# Antibody replacements against ribosomal protein uL23

The target is bacterial large ribosomal subunit protein uL23: MSNYKVIKTVVLTEKSSAAMEDQNKYTFKVASSANKIEIANAVQKIFNVKVQSVNTMNYTGKKKRQRTAMAGKKANWKKAIVTLKSGEIINLY

The starting antibody Fv, numbered sequentially along each chain: VH: QVQLVQSGAEVKKPGASVKVSCKASGYTSDHYTLNWVRQAPGQGLEWMGEIIGFVNYLYYDEKFQGRVTMTRDTSISTAYMELSRLRSDDTAVYYCARHEFDDDDDELYWGQGTTVTVSS VL: DIQMTQSPSFLSASVGDRVTITCRASQSIGSDLAWYQQKPEKAPKRLIYKASTLDSGVPSRFSGSGSGTEFTLTISSLQPEDFATYYCQQEYVPRGTFGQGTKLEIK

The two are predicted to dock like this:
């Protein structure tokens, strides 16, 4: 399920909630490998909305030292701010 | 590894409602989808609906729109499917199926199924 | 809704045979297709997702191919435990619809 791998979760903070209300902008954590086109497509298909633009910010996860064979790969992540076209809304209940 | 355990078999009369539960245990996350799928005796698989866990969005098949309600109680890791105004052709085994997404993995888990029999 | 049509609905084959089952989507779904095996009175088991990715623990005699609207499941050398019903499912949009199924019986 490629679209569900692109969008990891919604970011709900005081700042991002204000952006939703004031500017029709929605903030998501997304796959670090996802580009803006993939992010726009995923949001449109998951939420059945039209996207105007996508802005991204990359974040580098710091490696955690593990002494076991289960030592995980570093979890990089990406934040995406998605602006919807006028008249579009995502209800995040 | 996740395990899904569903509620027990139900016998109902036409016009009644049924509520099937699906409890997840083991390592779970918010990055999942939960599907409800049914199968009438001798018939194929029929998708009923989906909860998108990380955004709390719901999709129902048109056939069930107006009769089905899918809910969840995240505090006990349990999802519910309620089907109202039951008919005899709603007799089926009802499954929950959960996709867990972890990095590049898509792990799929099935409940054991719940038999619902609707008879007059 | 995206309609999924499988063929054949019924297939009779012998152990050791090569078996091919097809699935057609009513519109392009890219590679967002899964294949399932179901034995009587059991929950379905996923064999393949993303059209060609073999699920964990699935024998290598199973393979999937295709994209767009046409997809195939192949069993290269049929084993006794492979007699079951097979379903495809599109995973392109959240309304993941199933094909009607293909029953594979021993000849």
């Amino acid at each position: 399920m490629s679209n569900y791998k692109v969008i990891k979760t919604v970011v709900l903070t005081e700042k991002s909630s204000a952006a939703m209300e004031d500017q029709n902008k929605y903030t998501f954590k997304v796959a670090s490998s996802a580009n803006k086109i993939e992010i726009a497509n995923a949001v449109q298909k998951i939420f059945n909305v039209k996207v105007q633009s996508v802005n991204t910010m990359n974040y580098t996860g710091k490696k955690k030292r593990q002494r076991t064979a289960m030592a995980g790969k570093k979890a990089n992540w990406k934040k995406a701010i998605v602006t919807l076209k006028s008249g579009e809304i995502i209800n995040l209940y | 590894q996740v395990q899904l355990v569903q509620s027990g078999a139900e016998v109902k009369k036409p016009g009644a409602s049924v509520k099937v539960s699906c409890k997840a245990s083991g390592y779970t996350s918010d990055h999942y989808t939960l599907n409800w799928v049914r199968q009438a005796p001798g018939q194929g698989l029929e998708w009923m609906g989906e909860i998108i866990g990380f955004v709390n969005y719901l999709y129902y098949d048109e056939k069930f729109q107006g009769r089905v309600t899918m809910t969840r109680d995240t505090s006990i890791s349990t999802a519910y499917m309620e089907l109202s105004r039951l008919r005899s052709d709603d007799t089926a085994v009802y499954y929950c199926a959960r996709h867990e997404f972890d990095d590049d993995d898509d792990e799929l888990y099935w409940g054991q199924g719940t038999t619902v029999t609707v008879s007059s | 809704d995206i309609q999924m049509t499988q063929s054949p609905s019924f297939l009779s084959a012998s152990v050791g045979d090569r078996v091919t089952i097809t699935c057609r989507a009513s519109q392009s779904i890219g590679s967002d297709l899964a294949w399932y095996q179901q034995k009587p009175e059991k929950a379905p088991k996923r064999l393949i997702y993303k059209a060609s990715t073999l699920d964990s623990g699935v024998p290598s005699r199973f393979s999937g191919s295709g994209s767009g609207t046409e997809f195939t499941l192949t069993i290269s050398s049929l084993q006794p435990e492979d007699f079951a019903t097979y379903y495809c499912q599109q995973e392109y949009v959240p309304r993941g619809t199933f094909g009607q199924g293909t029953k594979l019986e021993i000849k």

All structures and outcomes here are computed predictions, not measurements.

## Around target Tyr4 and Ile46

Problem: What happens with glycine in place of heavy Asn56 and phenylalanine in place of heavy Tyr59? The asparagine grazes target Tyr93, while the tyrosine rests against target Ile46 and hydrogen-bonds to its backbone.

Solution: The result is a predicted loss, so the start remains the current lead. No reliable pose emerges. Losing the tyrosine hydroxyl may matter, as may glycine's flexibility.

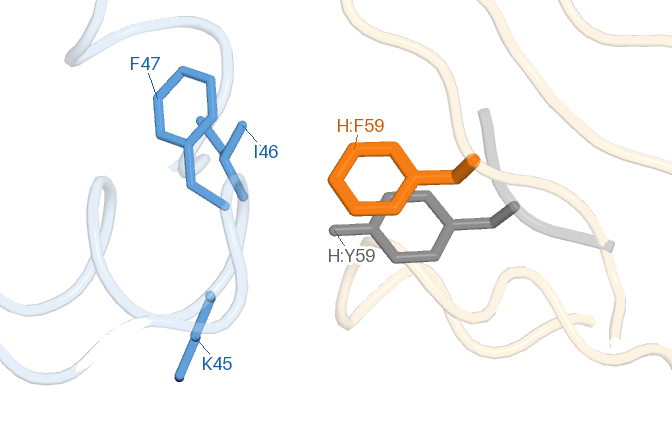
Phenylalanine (orange) in place of heavy Tyr59 (gray), with target Lys45, Ile46 and Phe47 (blue). The close-ups each come from a single predicted structure, whose polar contacts are dashed; the discussion ignores those that don't recur across predictions.

Problem: Heavy Phe101 lies against target Tyr4 and Lys5, and light Glu91 has no stable target contact. What follows from tyrosine and leucine in their respective places?

Solution: A predicted gain makes this the current lead. The tyrosine keeps both contacts, and the leucine brushes target Tyr4. Light Val93 and Pro94 reach target Lys45 and Ile46, respectively. Removing a charge near the interface may help, though neither replacement is tested alone.

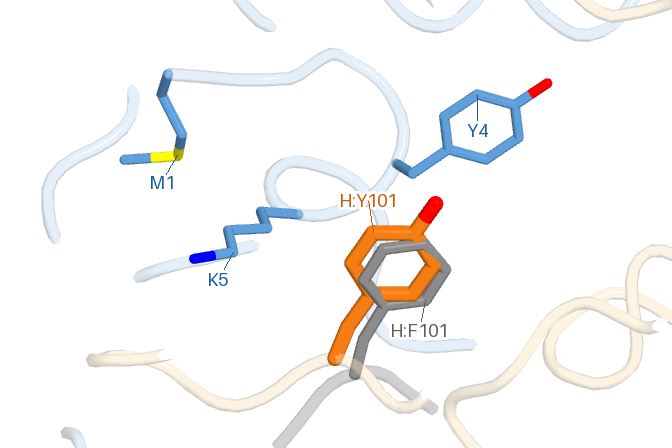
Tyrosine in place of heavy Phe101, with target Met1, Tyr4 and Lys5.

Problem: What does alanine do in place of heavy Gly53, which makes no lasting target contact?

Solution: The design is more likely to bind, by the model, and the alanine stays. It makes no lasting contact either, so contacts do not explain the gain. Perhaps it stiffens the loop.

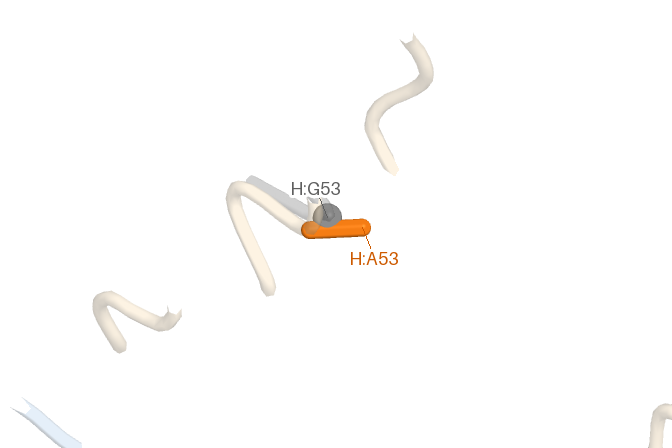
Alanine in place of heavy Gly53, with no target residue close enough to draw.

## The second and third heavy loops

Problem: Heavy Val55 sits against target Thr9, Val10 and Phe47, while heavy Asp105 skims target Lys5. How do aspartate in place of Val55 and asparagine in place of Asp105 fare?

Solution: The predicted loss is large, and both are dropped. The model finds no dependable pose. Burying a carboxylate among nonpolar side chains is a plausible cause, but the asparagine could contribute.

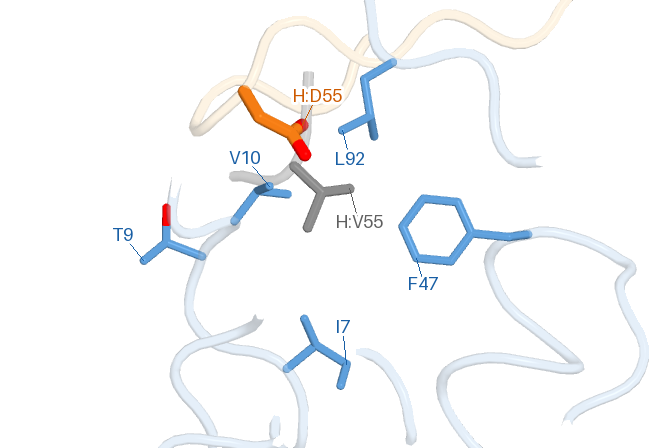
Aspartate in place of heavy Val55, overlaid on the earlier design's pose, with target Thr9, Val10 and Phe47.

Problem: Heavy Leu108 has no regular contact with the target. What comes of valine in its place?

Solution: This step brings a predicted gain and is carried forward. Valine also stays off the target, but heavy Asp103 gains a salt bridge to target Lys8, and heavy His31 and Asp105 engage target Lys5. The smaller side chain may let the third loop settle differently.

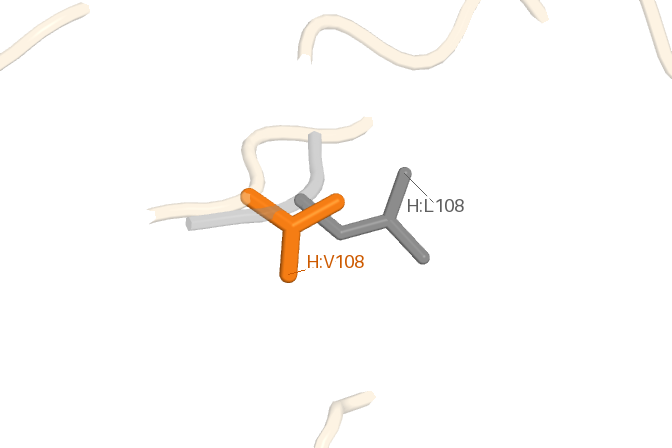
Valine in place of heavy Leu108, with no target residue close enough to draw.

## Facing the target's helices

Problem: Heavy His31 hydrogen-bonds to the target backbone at Tyr4 and Ile7 and touches target Lys5 and Lys8. Heavy Ile52 leans on target Tyr4. What about alanine in place of His31 and tryptophan in place of Ile52?

Solution: Binding becomes far less likely, by the model, and the current lead stands. Alanine loses the histidine's contacts. Tryptophan reaches target Tyr4, Ile7 and Ile46, while heavy Phe54 loses the first two. Both missing hydrogen bonds and crowding could be responsible.

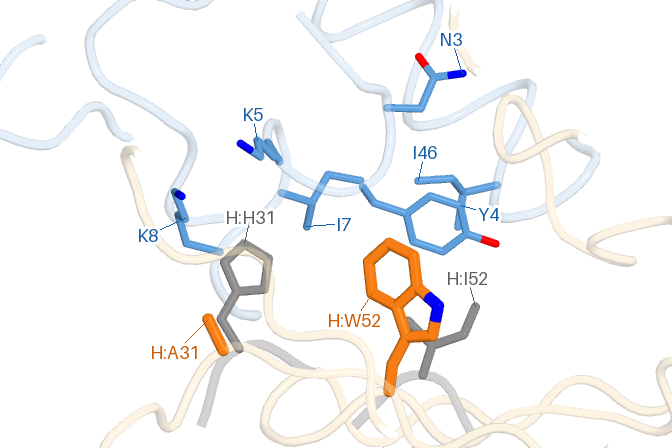
Tryptophan in place of heavy Ile52 and alanine in place of heavy His31, with target Tyr4, Ile7, Lys8 and Ile46.

Problem: Light Val93 touches target Lys45, and light Pro94 touches target Ile46. What happens with tryptophan in place of Val93 and methionine in place of Pro94?

Solution: A large predicted loss rules out the pair. Tryptophan still meets target Lys45, but methionine shifts to target Asn48, and heavy Tyr59 loses its bond to target Ile46. Extra bulk, or the loss of proline's rigidity, may disturb the fit.

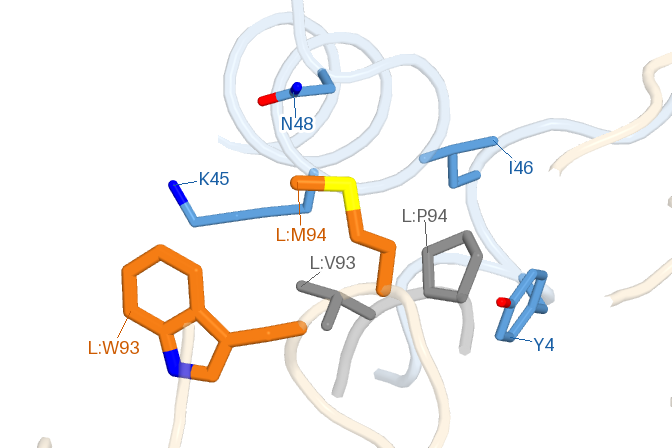
Methionine in place of light Pro94 and tryptophan in place of light Val93, with target Lys45, Ile46 and Asn48.

## The target's two ends

Problem: Heavy Ile51 has no persistent target contact, and heavy Asn56 now rests on target Tyr93. How do asparagine in place of Ile51 and arginine in place of Asn56 fare?

Solution: The pair is more likely to bind, by the model, and joins the current lead. Both residues touch and hydrogen-bond to target Tyr93, and arginine also lies along target Val10 and Leu12. Its long stem and polar tip seem suited to this mixed surface, although the credit cannot be divided.

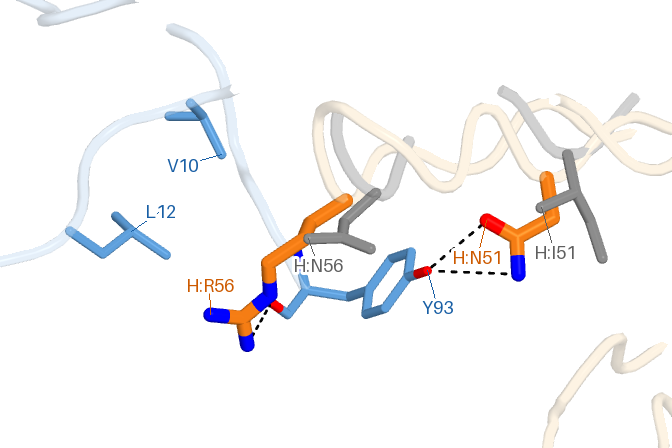
Arginine in place of heavy Asn56 and asparagine in place of heavy Ile51, with target Val10, Leu12 and Tyr93.

Problem: What does glutamine do in place of heavy His31, which bonds to the target backbone and contacts target Lys5 and Lys8?

Solution: It gives a predicted loss, so histidine stays. Glutamine preserves both hydrogen bonds and the contact with target Lys8, but neither it nor heavy Asp103 holds target Lys5. The ring's shape probably adds something beyond hydrogen bonding.

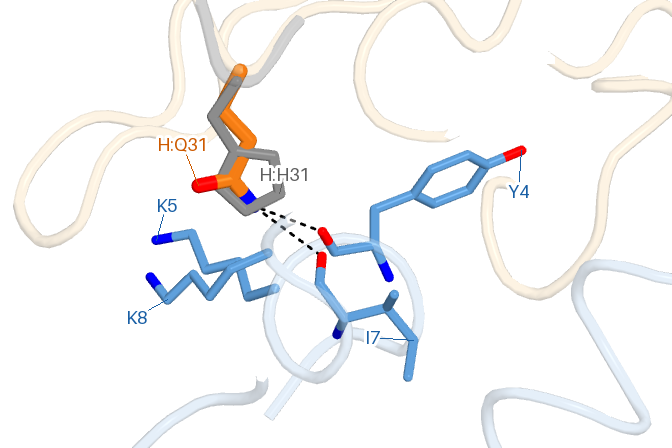
Glutamine in place of heavy His31, with target Tyr4, Lys5, Ile7 and Lys8.

Problem: Heavy Arg56 spans target Val10, Leu12 and Tyr93, while heavy Tyr101 covers target Tyr4 and Lys5. What follows from tyrosine in place of Arg56 and aspartate in place of Tyr101?

Solution: The model rates this variant less likely to bind, and it is set aside. The new tyrosine keeps arginine's packing but only one of two bonds to the backbone of target Tyr93. Aspartate bonds to target Ser2 and forms a salt bridge with target Lys5, yet leaves target Tyr4. The new polar contacts apparently do not repay those lost.

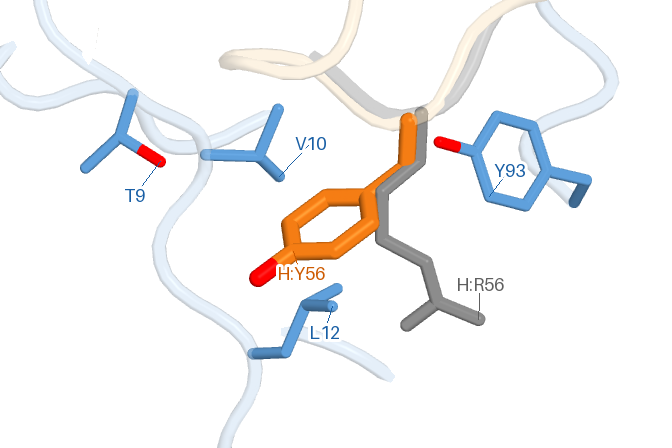
Tyrosine in place of heavy Arg56, with target Val10, Leu12 and Tyr93.

Problem: Heavy Phe54 nestles against target Tyr4, Ile7 and Lys8, and its backbone bonds to target Thr9 and Val10. What comes of leucine in its place?

Solution: The predicted loss is large, and phenylalanine is retained. Of those contacts, only the bond to target Thr9 survives. Hydrophobicity alone seems insufficient: the broad ring may both fill the site and position the backbone.

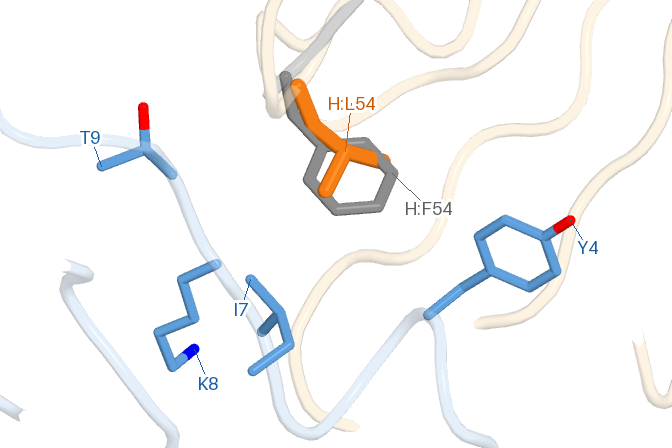
Leucine in place of heavy Phe54, with target Tyr4, Ile7, Lys8 and Thr9.

Problem: What about glutamine in place of heavy Phe54 and isoleucine in place of heavy Arg56? The ring lies on target Tyr4, Ile7 and Lys8, the arginine on target Val10, Leu12 and Tyr93.

Solution: By the model, this design is far less likely to bind, and it is discarded. Glutamine merely grazes target Thr9. Isoleucine keeps only target Tyr93, which heavy Asn51 releases. The loop probably loses support at both positions.

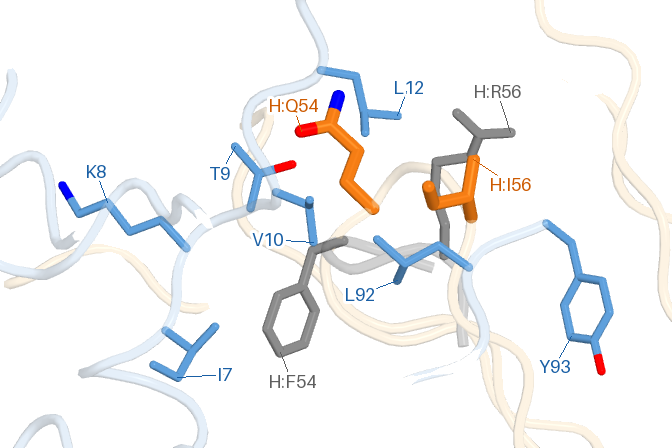
Isoleucine in place of heavy Arg56 and glutamine in place of heavy Phe54, with target Ile7, Thr9, Val10 and Tyr93.

Problem: Heavy Ile52 now only brushes target Tyr4 and Ile46, while heavy Arg56 bonds twice to target Tyr93. What happens with lysine in place of Ile52 and tyrosine in place of Arg56?

Solution: A predicted loss leaves the current lead unchanged. Lysine presses against target Tyr4 and Ile46, but Tyr4 loses its contact with heavy Thr33 and its bond to heavy Glu50. Tyrosine misses target Val10 and one bond to target Tyr93. Either disruption could account for the result.

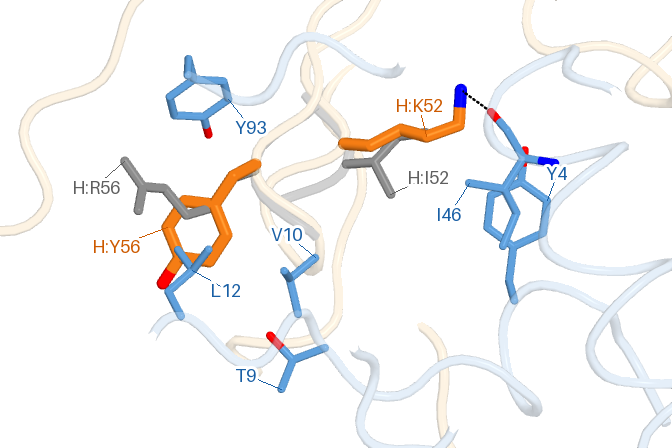
Tyrosine in place of heavy Arg56 and lysine in place of heavy Ile52, with target Tyr4, Val10, Ile46 and Tyr93.

## Around target Lys45 and Phe47

Problem: Heavy Thr28 has no stable target contact, and heavy Tyr57 meets target Phe47, Ile90 and Asn91. How do leucine in place of Thr28 and lysine in place of Tyr57 fare?

Solution: Predicted binding is about the same, and neither is adopted. Leucine stays off the target, while lysine keeps target Phe47 and bonds to the backbone of target Asn91. Heavy Asp103 loses its salt bridge, so gains and losses may cancel.

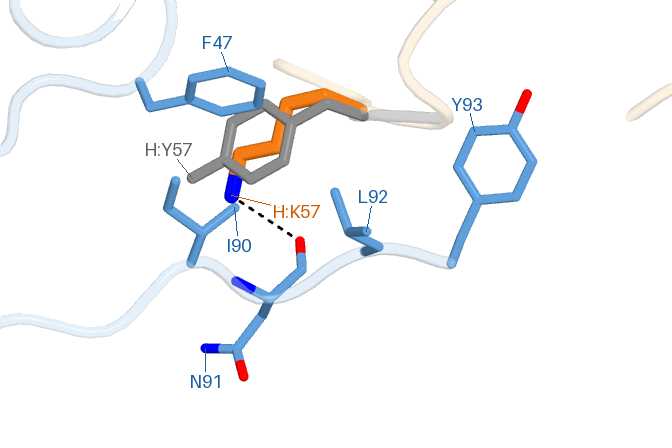
Lysine in place of heavy Tyr57, with target Phe47, Ile90 and Asn91.

Problem: Heavy Ile52 skims target Tyr4 and Ile46. Light Tyr92 rests on target Lys45 and bonds through its backbone to target Asn3. What follows from threonine in place of Ile52 and phenylalanine in place of Tyr92?

Solution: This step is a predicted loss and is not kept. Phenylalanine preserves both contacts, while threonine makes no lasting ones. Such small contact changes do not clearly explain the outcome.

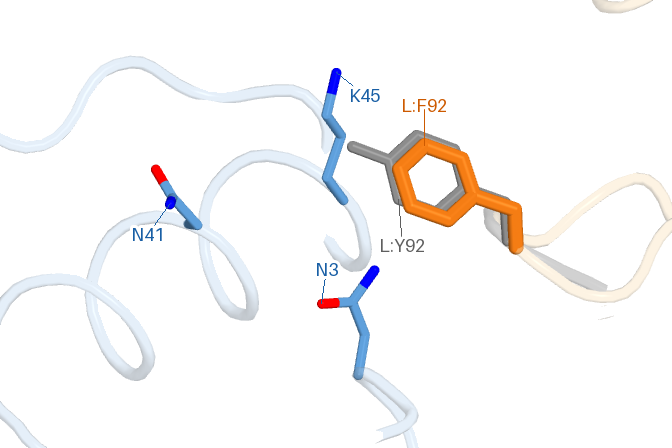
Phenylalanine in place of light Tyr92, with target Asn3, Asn41 and Lys45.

## The whole interface

The best design carries heavy Asn51, Ala53, Arg56, Tyr101 and Val108, plus light Leu91. By the model, it is far more likely to bind than the start.

Its sequence: VH: QVQLVQSGAEVKKPGASVKVSCKASGYTSDHYTLNWVRQAPGQGLEWMGENIAFVRYLYYDEKFQGRVTMTRDTSISTAYMELSRLRSDDTAVYYCARHEYDDDDDEVYWGQGTTVTVSS VL: DIQMTQSPSFLSASVGDRVTITCRASQSIGSDLAWYQQKPEKAPKRLIYKASTLDSGVPSRFSGSGSGTEFTLTISSLQPEDFATYYCQQLYVPRGTFGQGTKLEIK

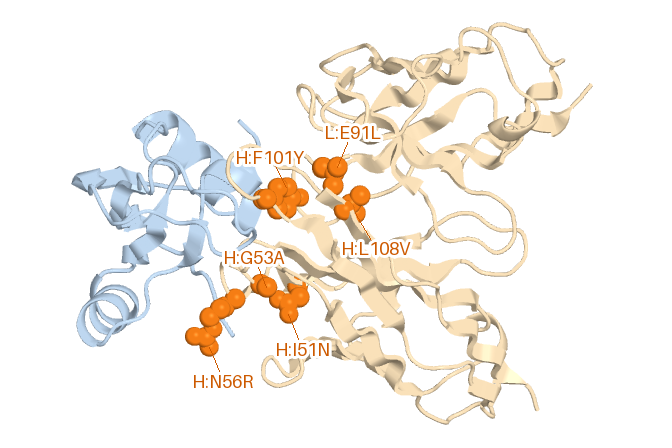
The final complex, with the target pale blue, the binder pale orange and side chains that differ from the start as orange spheres.

The predictions favor rings against the target stretch from Tyr4 to Lys8. Single replacements support phenylalanine at heavy 54 and histidine at heavy 31. Paired replacements suggest tyrosine at heavy 101, asparagine and arginine at heavy 51 and 56 against target Tyr93, and a small nonpolar residue at heavy 55 beside target Phe47. Away from direct contact, alanine at heavy 53 and valine at heavy 108 are favored.

The predictions argue against removing the rings at heavy 31 and 54. Less certainly, they disfavor aspartate at heavy 55 or 101, bulk or charge at heavy 52, and larger side chains at light 93 and 94.